The target is 2-amino-4-hydroxy-6-hydroxymethyldihydropteridine pyrophosphokinase from Anaeromyxobacter.

Target sequence: MRAYVGVGSNLGDRWANLALAARVLRASPRLAVLRASHVFDTPPMGPPQPRYLNAVLELEAGLTPEALHAVLASAERAAGRRRGLRWGPRTLDLDLLVQGDRVVRTPALTVPHPGIAARRFVLEPFAELAPDLVVPGLGRTVAALLARAPGAPLVVAGLYPL

Starting minibinder sequence: SKEILEKKKELLKEMFDLFGMPSIDEAKDEDGNLLTLDDIIEFYEEYGEDIGKNLHNKEIGKKVKEIYKKLKALE

Computed backbone of the complex, before any changes:
């Protein structure tokens, strides 16, 4: 089942954290990392803090959404993610965006990820991989959502360190 | 104490001024919820050193680290 994961980092060695994410995911049973978007340099939200690197990864996943979410949490911990404030900066942030046609609504997990609807730092890298994907529950393609997203095109920072 | 809190508030105003941000009373989280003064103090007490190290503008990064040290010294 095809899955898409949003990647973000604004603390520590941001490029190394992105590379670590790919390594942990590749090492996981029943996961394959197929492709990555470009990496973008994006402004943060919240109190003044360092800029983000953002990207999207395309996976082949033989896991439930809950099990995949647990693997993503493990990768975040491997990057040294500290217990922190709900809006604090992140060494690594991994968000399950879409997994096939699955719709999950639990306290611990929402799939498709709610940020897809309007966040350009999610949509622009996502559209590089799957522009024609219809997001379950939204009835629109990733490309159509991106066309409506506020803001200017993102600044490309480089290639994903796979 | 009230005096310590006011000193911390002044340091945070300096921090926001370095970034050209709106007033401290208008800061919001990623969900659009207003942050309290205590939230912002806790944020910089936890992350201020790393923020200073990771800023693109090195001159501003130095000033962030100076403000962070002053903030920590008030505890």
């Amino acid at each position: 089942m095809r899955a898409y994961v949003g990647v973000g980092s604004n603390l520590g060695d941001r490029w190394a954290n992105l590379a670590l994410a790919a390594r942990v995911l590749r090492a996981s049973p029943r996961l394959a990392v197929l492709r990555a978007s470009h990496v973008f340099d994006t402004p943060p939200m919240g109190p003044p803090q360092p800029r983000y690197l953002n990207a999207v990864l395309e996976l082949e996943a033989g896991l439930t959404p809950e099990a995949l979410h647990a693997v993503l949490a493990s990768a975040e911990r491997a990057a040294g993610r500290r217990r922190g404030l709900r809006w604090g900066p992140r060494t690594l942030d991994l968000d399950l965006l879409v997994q096939g046609d699955r719709v999950v609504r639990t306290p611990a997990l929402t799939v498709p990820h709610p940020g897809i609807a309007a966040r350009r730092f999610v949509l622009e890298p996502f559209a590089e991989l799957a522009p024609d994907l219809v997001v379950p529950g939204l009835g629109r393609t990733v490309a159509a959502l991106l066309a409506r997203a506020p803001g200017a095109p993102l600044v490309v920072a480089g290639l994903y360190p796979l | 104490s009230k005096e310590i809190l006011e000193k911390k508030k002044e340091l945070l105003k300096e921090m926001f001024d370095l970034f050209g941000m709106p007033s401290i009373d208008e800061a919001k989280d990623e969900d659009g919820n207003l942050l309290t003064l205590d939230d912002i103090i806790e944020f910089y007490e936890e992350y201020g050193e790393d923020i200073g190290k990771n800023l693109h503008n090195k001159e501003i990064g130095k000033k962030v680290k100076e403000i962070y040290k002053k903030l920590k010294a008030l505890e």

Every structure and binding outcome here comes from a computed prediction of the interface, not from measurement.

The first variant makes the change A27V in the starting design, our initial reference. A27 lies in a binder loop and has no steady contact with the target. The change is predicted to stabilize binding. V27 reaches the target's G46 and P47, probably because its extra methyl groups bridge a gap that alanine leaves open. A27V is kept, and this variant becomes the reference.

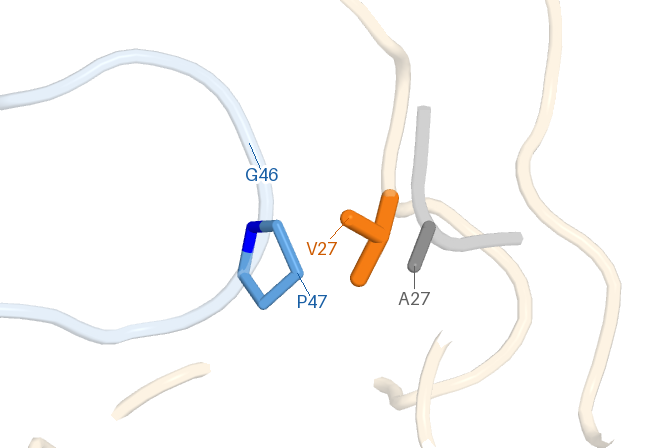
A27V beside the target's G46 and P47, with the old side chain in gray, the new one in orange and target residues in blue. Dashes in these pictures mark polar contacts in a single prediction; only those that persist from model to model count as bonds in the text.

F16L alters the binder's first helix, where F16 rests against the target's P48. The variant is predicted to bind about as strongly as the reference, which stays as it is. Leucine still meets P48, suggesting that a sizeable aliphatic side chain can stand in for the ring here.

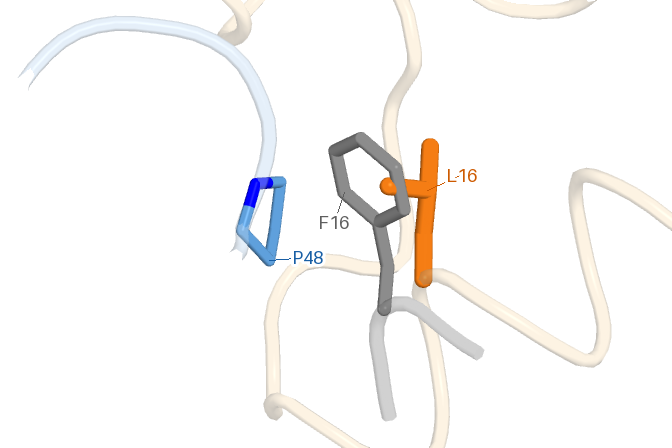
F16L shown with the target's P48.

L35M changes a binder loop residue that touches the target's P47 and W87. Between variant and reference, the better predicted binder is the variant. M35 keeps both partners, and the binder's E30 gains a salt bridge to the target's R90. Flexible, unbranched methionine may settle more easily against the two rings. The reference now carries A27V/L35M.

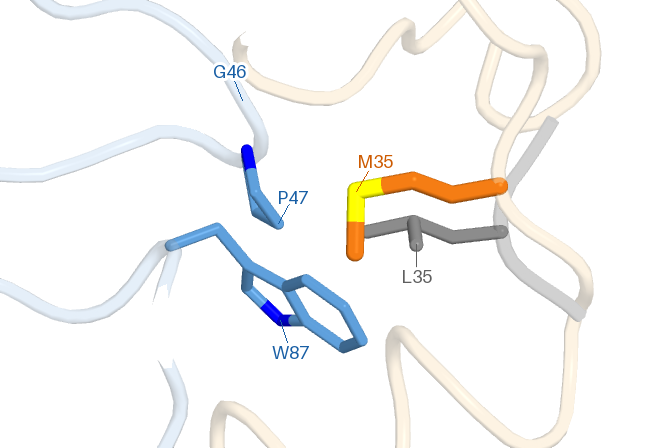
L35M shown with the target's G46, P47 and W87.

F19V replaces another first-helix phenylalanine that leans on the target's P48. The computed verdict is strongly destabilizing, so the reference stands. V19 still touches P48, but valine is short and favors helices less, so it probably covers the proline less well.

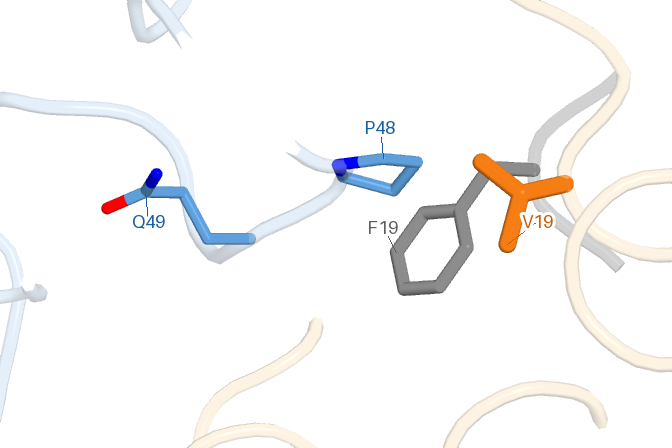
F19V near the target's P48 and Q49.

F43H/Y44R changes neighbors in the binder's second helix. F43 contacts the target's P47, Q49, W87, G88 and P89, while Y44 lies against the target's P47 and P48 and hydrogen-bonds to the P48 backbone. This variant is expected to bind far less strongly than the reference. It cannot be placed reliably on the target, so its contacts are unknown. Polar and charged replacements plausibly suit these proline-rich loops poorly, though the two effects cannot be separated.

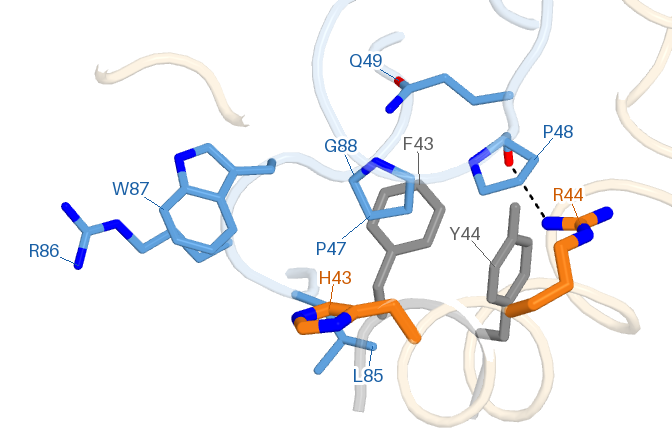
F43H/Y44R with the target's P47 to Q49 and L85 to G88.

F43L changes only the binder ring that spans the target loops bearing P47 and W87. Of the two designs, the reference is the better predicted binder. L43 touches the target's P47, L85 and W87 but no longer reaches Q49, G88 or P89, and the backbone hydrogen bond from binder K28 to target G46 disappears. Hydrophobic character alone seems insufficient without the reach of the flat ring.

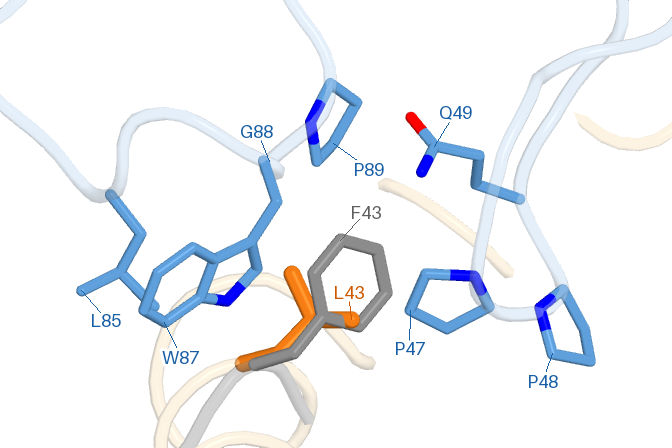
F43L among the target's P47 to Q49, L85 and W87 to P89.

L55I swaps isomers in a binder loop, where L55 touches the target's P50. The change is computed to be roughly neutral and is not carried forward. Isoleucine keeps the P50 contact, so the position of the branch appears to matter little.

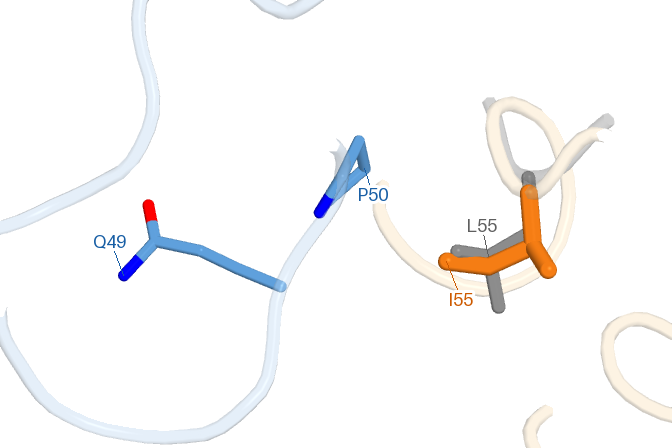
L55I beside the target's Q49 and P50.

F19Y adds a hydroxyl to a binder ring that sits against the target's P48. Predicted binding is far weaker than for the reference. Y19 still meets P48, but the binder's V27 and K28 lose their contacts with the target's G46, and binder E30 loses its bridge to target R90. Accommodating the polar hydroxyl may shift the binder enough to loosen its loop.

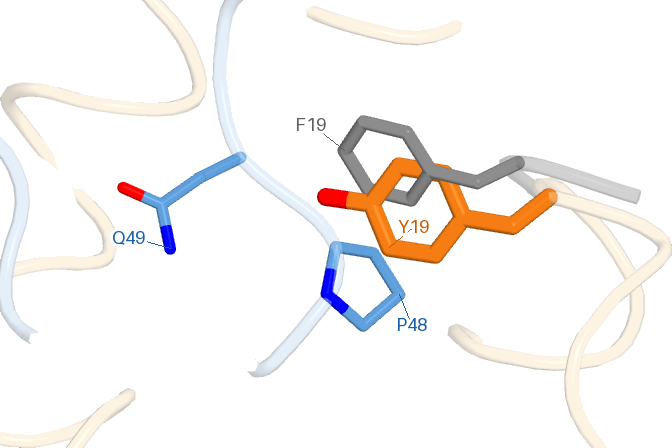
F19Y beside the target's P48 and Q49.

E30Q/M35V alters two binder loop residues. E30 touches the target's M45 and W87, forms a salt bridge with R90 and hydrogen-bonds through its backbone to R119; M35 contacts the target's P47 and W87. The prediction favors the reference by a wide margin, and no dependable bound arrangement emerges for the variant. Losing the charge near the arginines, shortening residue 35, or both could be responsible.

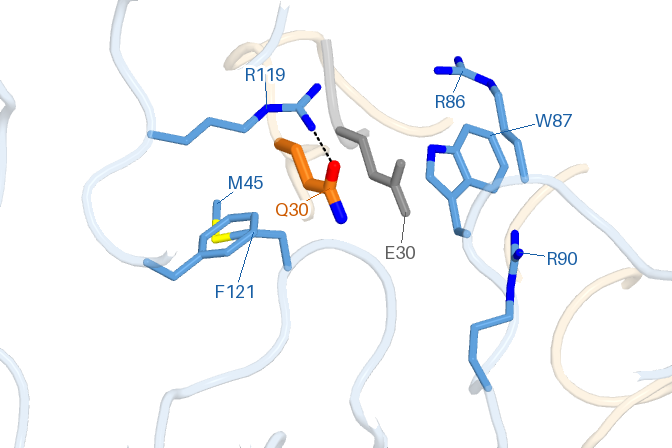
The E30Q change with the target's M45, R86, W87, R90, R119 and F121.

K65L falls in the binder's third helix, at a residue with no lasting target contact. Its modelled effect is about neutral, and the reference keeps K65. Leucine does not engage the target either, which likely explains why little changes.

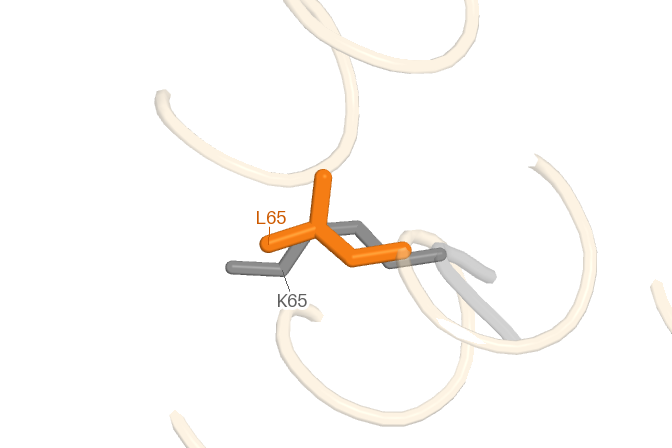
K65L, with no target residue close enough to be drawn.

Y47E replaces a second-helix tyrosine that lies across the target's L85, G88 and P89 and hydrogen-bonds to the L85 backbone. The variant is predicted to bind much less strongly than the reference. E47 retains a hydrogen bond to that backbone and the P89 contact, but loses the packing against L85 and G88. The binder's D39 and E42 also leave the target's W87 and L85, suggesting that the ring helps seat the helix along this loop.

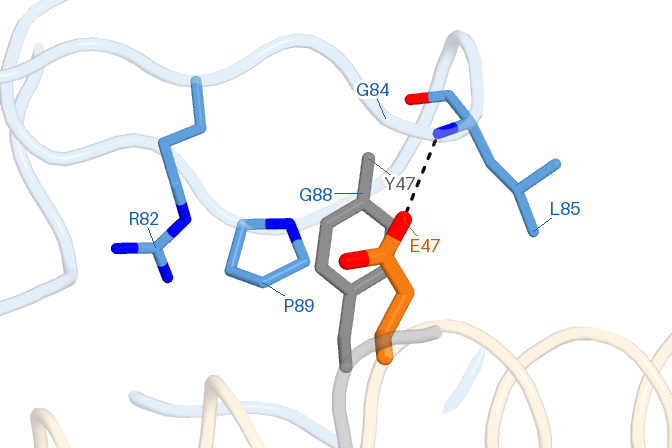
Y47E with the target's R82, G84, L85, G88 and P89.

F19W/F43L enlarges the binder ring at the target's P48 and removes the one spanning the target's P47 and W87 loops. Of the pair, the reference is by far the better predicted binder. The variant's position on the target is uncertain. F43L alone costs less, so the bulky tryptophan probably adds to the damage.

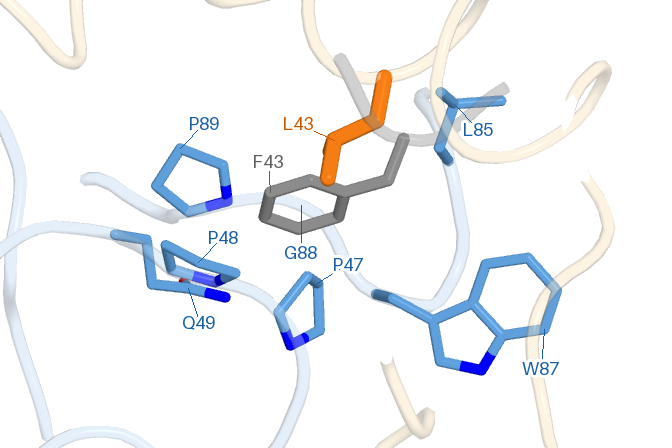
The F43L change of F19W/F43L, with the target's P47 to Q49, L85 and W87 to P89.

F16V/L55I changes binder residues that touch the target's P48 and P50, respectively. Together the changes are computed to be strongly destabilizing, and the model gives no trustworthy complex. Since L55I alone is about neutral, suspicion falls on F16V.

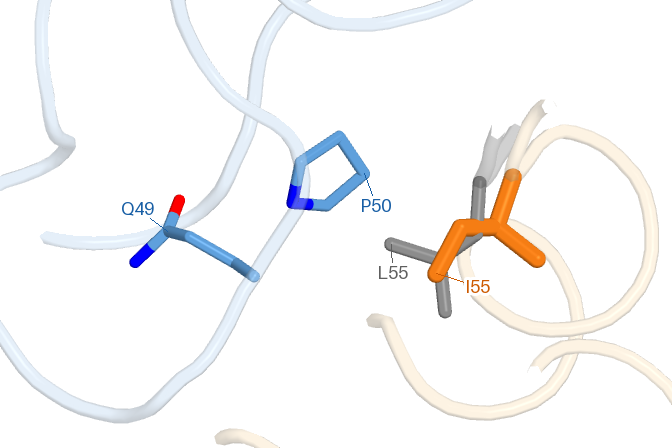
The L55I change of F16V/L55I, with the variant laid onto the earlier design's pose beside the target's Q49 and P50.

K28R/E46Q combines a loop change with one in the second helix. The binder's K28 shares a backbone hydrogen bond with the target's G46, while binder E46 only grazes the target's R82 and R83. Expected binding is about as strong as for the reference, which is retained. R28 preserves the bond, which needs no particular side chain, and Q46 merely brushes the target's R83, G84 and L85. The negative charge at binder position 46 seems dispensable.

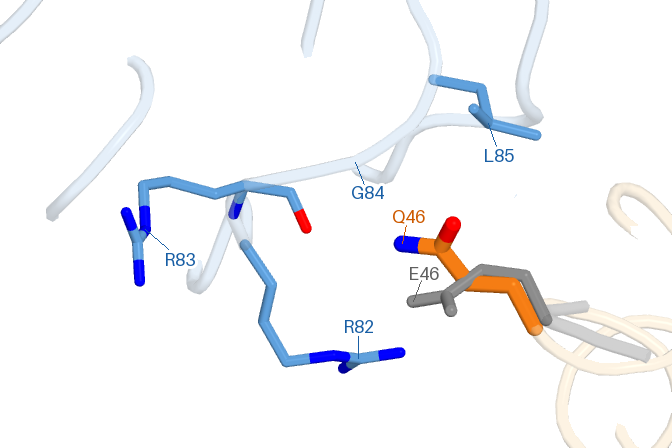
The E46Q change beside the target's R82 to L85.

I51L moves a side-chain branch in the second helix, where I51 contacts the target's Q49 and P50. Between the two designs, the prediction greatly prefers the reference. The variant has no reliable placement, so contacts cannot explain the loss. Because the residues are isomers, a strict requirement for shape is a reasonable guess.

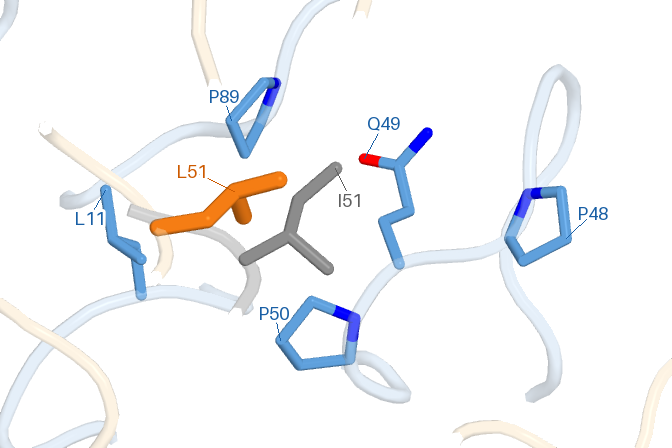
I51L among the target's L11, P48, Q49, P50 and P89.

F43Y/L71I adds a hydroxyl to the binder ring that meets the target's P47, Q49 and W87 to P89, and alters a third-helix leucine with no steady target contact. The predicted effect is severely destabilizing, with no convincing bound structure. Burying a hydroxyl between the target loops is the likelier cause, but L71I is never tested alone and could disturb the binder's fold.

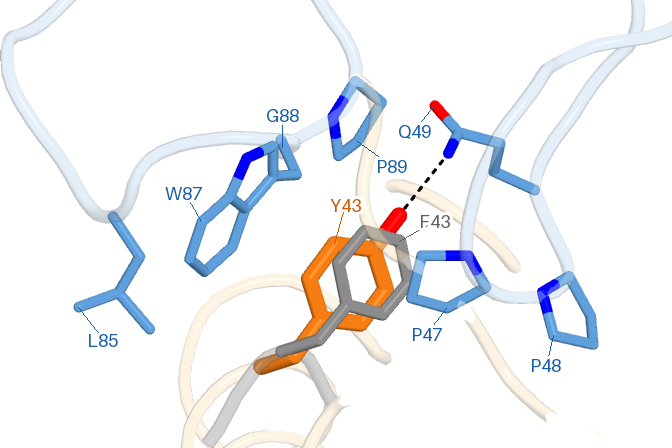
The F43Y change with the target's P47 to Q49, L85 and W87 to P89.

F16V, now on its own, shortens a first-helix side chain that contacts the target's P48. The variant is modelled as binding far more weakly than the reference, and where it sits is unresolved. This change is therefore enough to account for the F16V/L55I result. Leucine is tolerated here, so valine's shorter reach or poorer fit in a helix probably matters more than loss of the ring.

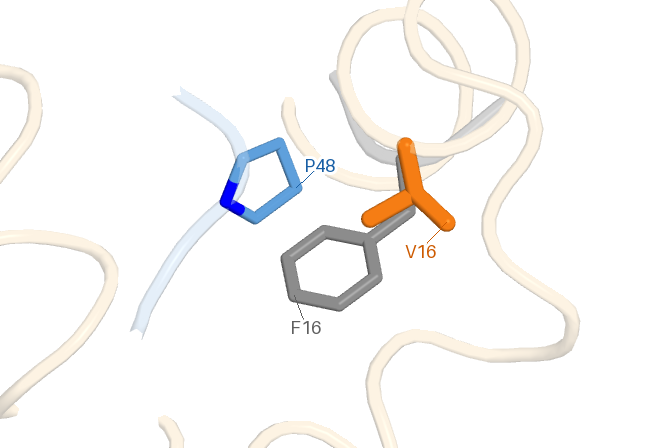
F16V shown with the target's P48.

L55P puts proline in place of the binder loop leucine that touches the target's P50. Of reference and variant, the reference is much the stronger predicted binder. P55 meets the target's G12 instead, while the binder's I51 and N54 lose touch with the target's Q49 and L11, respectively. Proline's constrained backbone may redirect the loop in a way isoleucine does not.

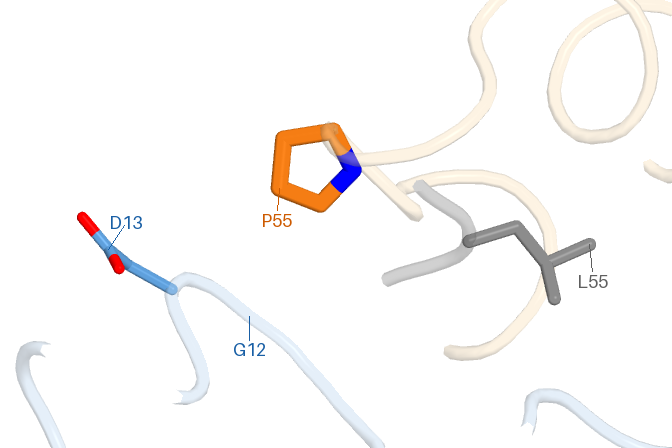
L55P near the target's G12 and D13, with the old binder laid onto the new pose.

D39F/H56Q changes a second-helix aspartate lying against the target's W87 and a binder loop histidine with no steady target contact. The computed verdict is strongly stabilizing, and this variant becomes the reference. F39 rests on W87, and Q56 reaches the target's R51. The binder's P22 takes over from M21 at the target's P48, while binder V27 and K28 release the target's G46, so those G46 contacts appear nonessential. A phenyl ring should suit tryptophan's broad face better than a carboxylate does, but neither change is tested alone, so the gain belongs to the pair.

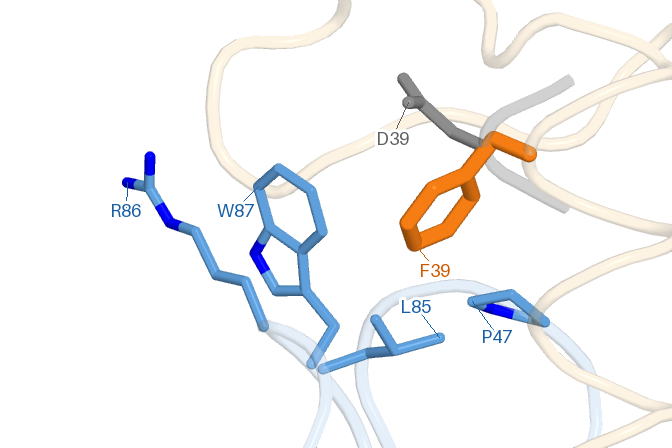
The D39F change with the target's P47, L85, R86 and W87.

The best design overall is A27V/L35M/D39F/H56Q, which has a confidently modelled interface and is predicted to bind far better than the starting design.

Final sequence: SKEILEKKKELLKEMFDLFGMPSIDEVKDEDGNLMTLDFIIEFYEEYGEDIGKNLQNKEIGKKVKEIYKKLKALE

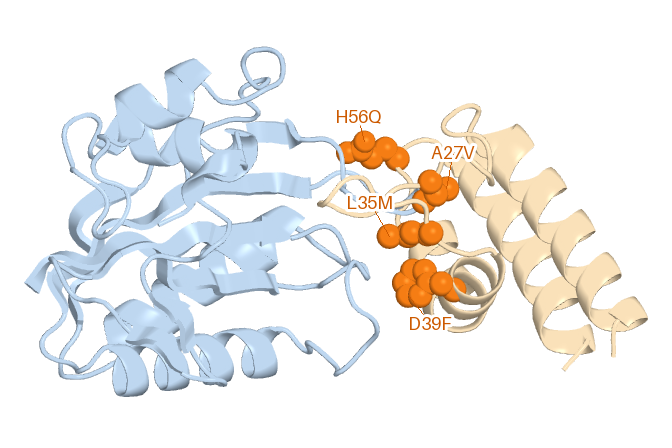
The whole final complex, with the target in pale blue, the binder in pale orange and side chains that differ from the start as orange spheres.

For this target, the predictions favor closely fitted nonpolar cover over two of its loops, P47 to P50 and L85 to P89. On the binder, that means phenylalanine at 19 and phenylalanine or leucine at 16 against target P48, phenylalanine at 43 bridging the loops, and isoleucine at 51 with leucine or isoleucine at 55 against target P50. Binder tyrosines 44 and 47 combine ring contact with hydrogen bonds to the target backbone. Valine at 27 and methionine at 35 are preferred near target P47, and binder F39 and Q56 are favored together, beside target W87 and R51. The binder's E30 and D50 pair with target R119 and R82 in the final model, though their individual worth is untested.

The predictions argue against valine at binder position 16 or 19, tyrosine at 19, leucine at 43 or 51, glutamate at 47 and proline at 55. Even conservative substitutions can be costly at the central positions, so the favored approach is to preserve those shapes and add contact around them.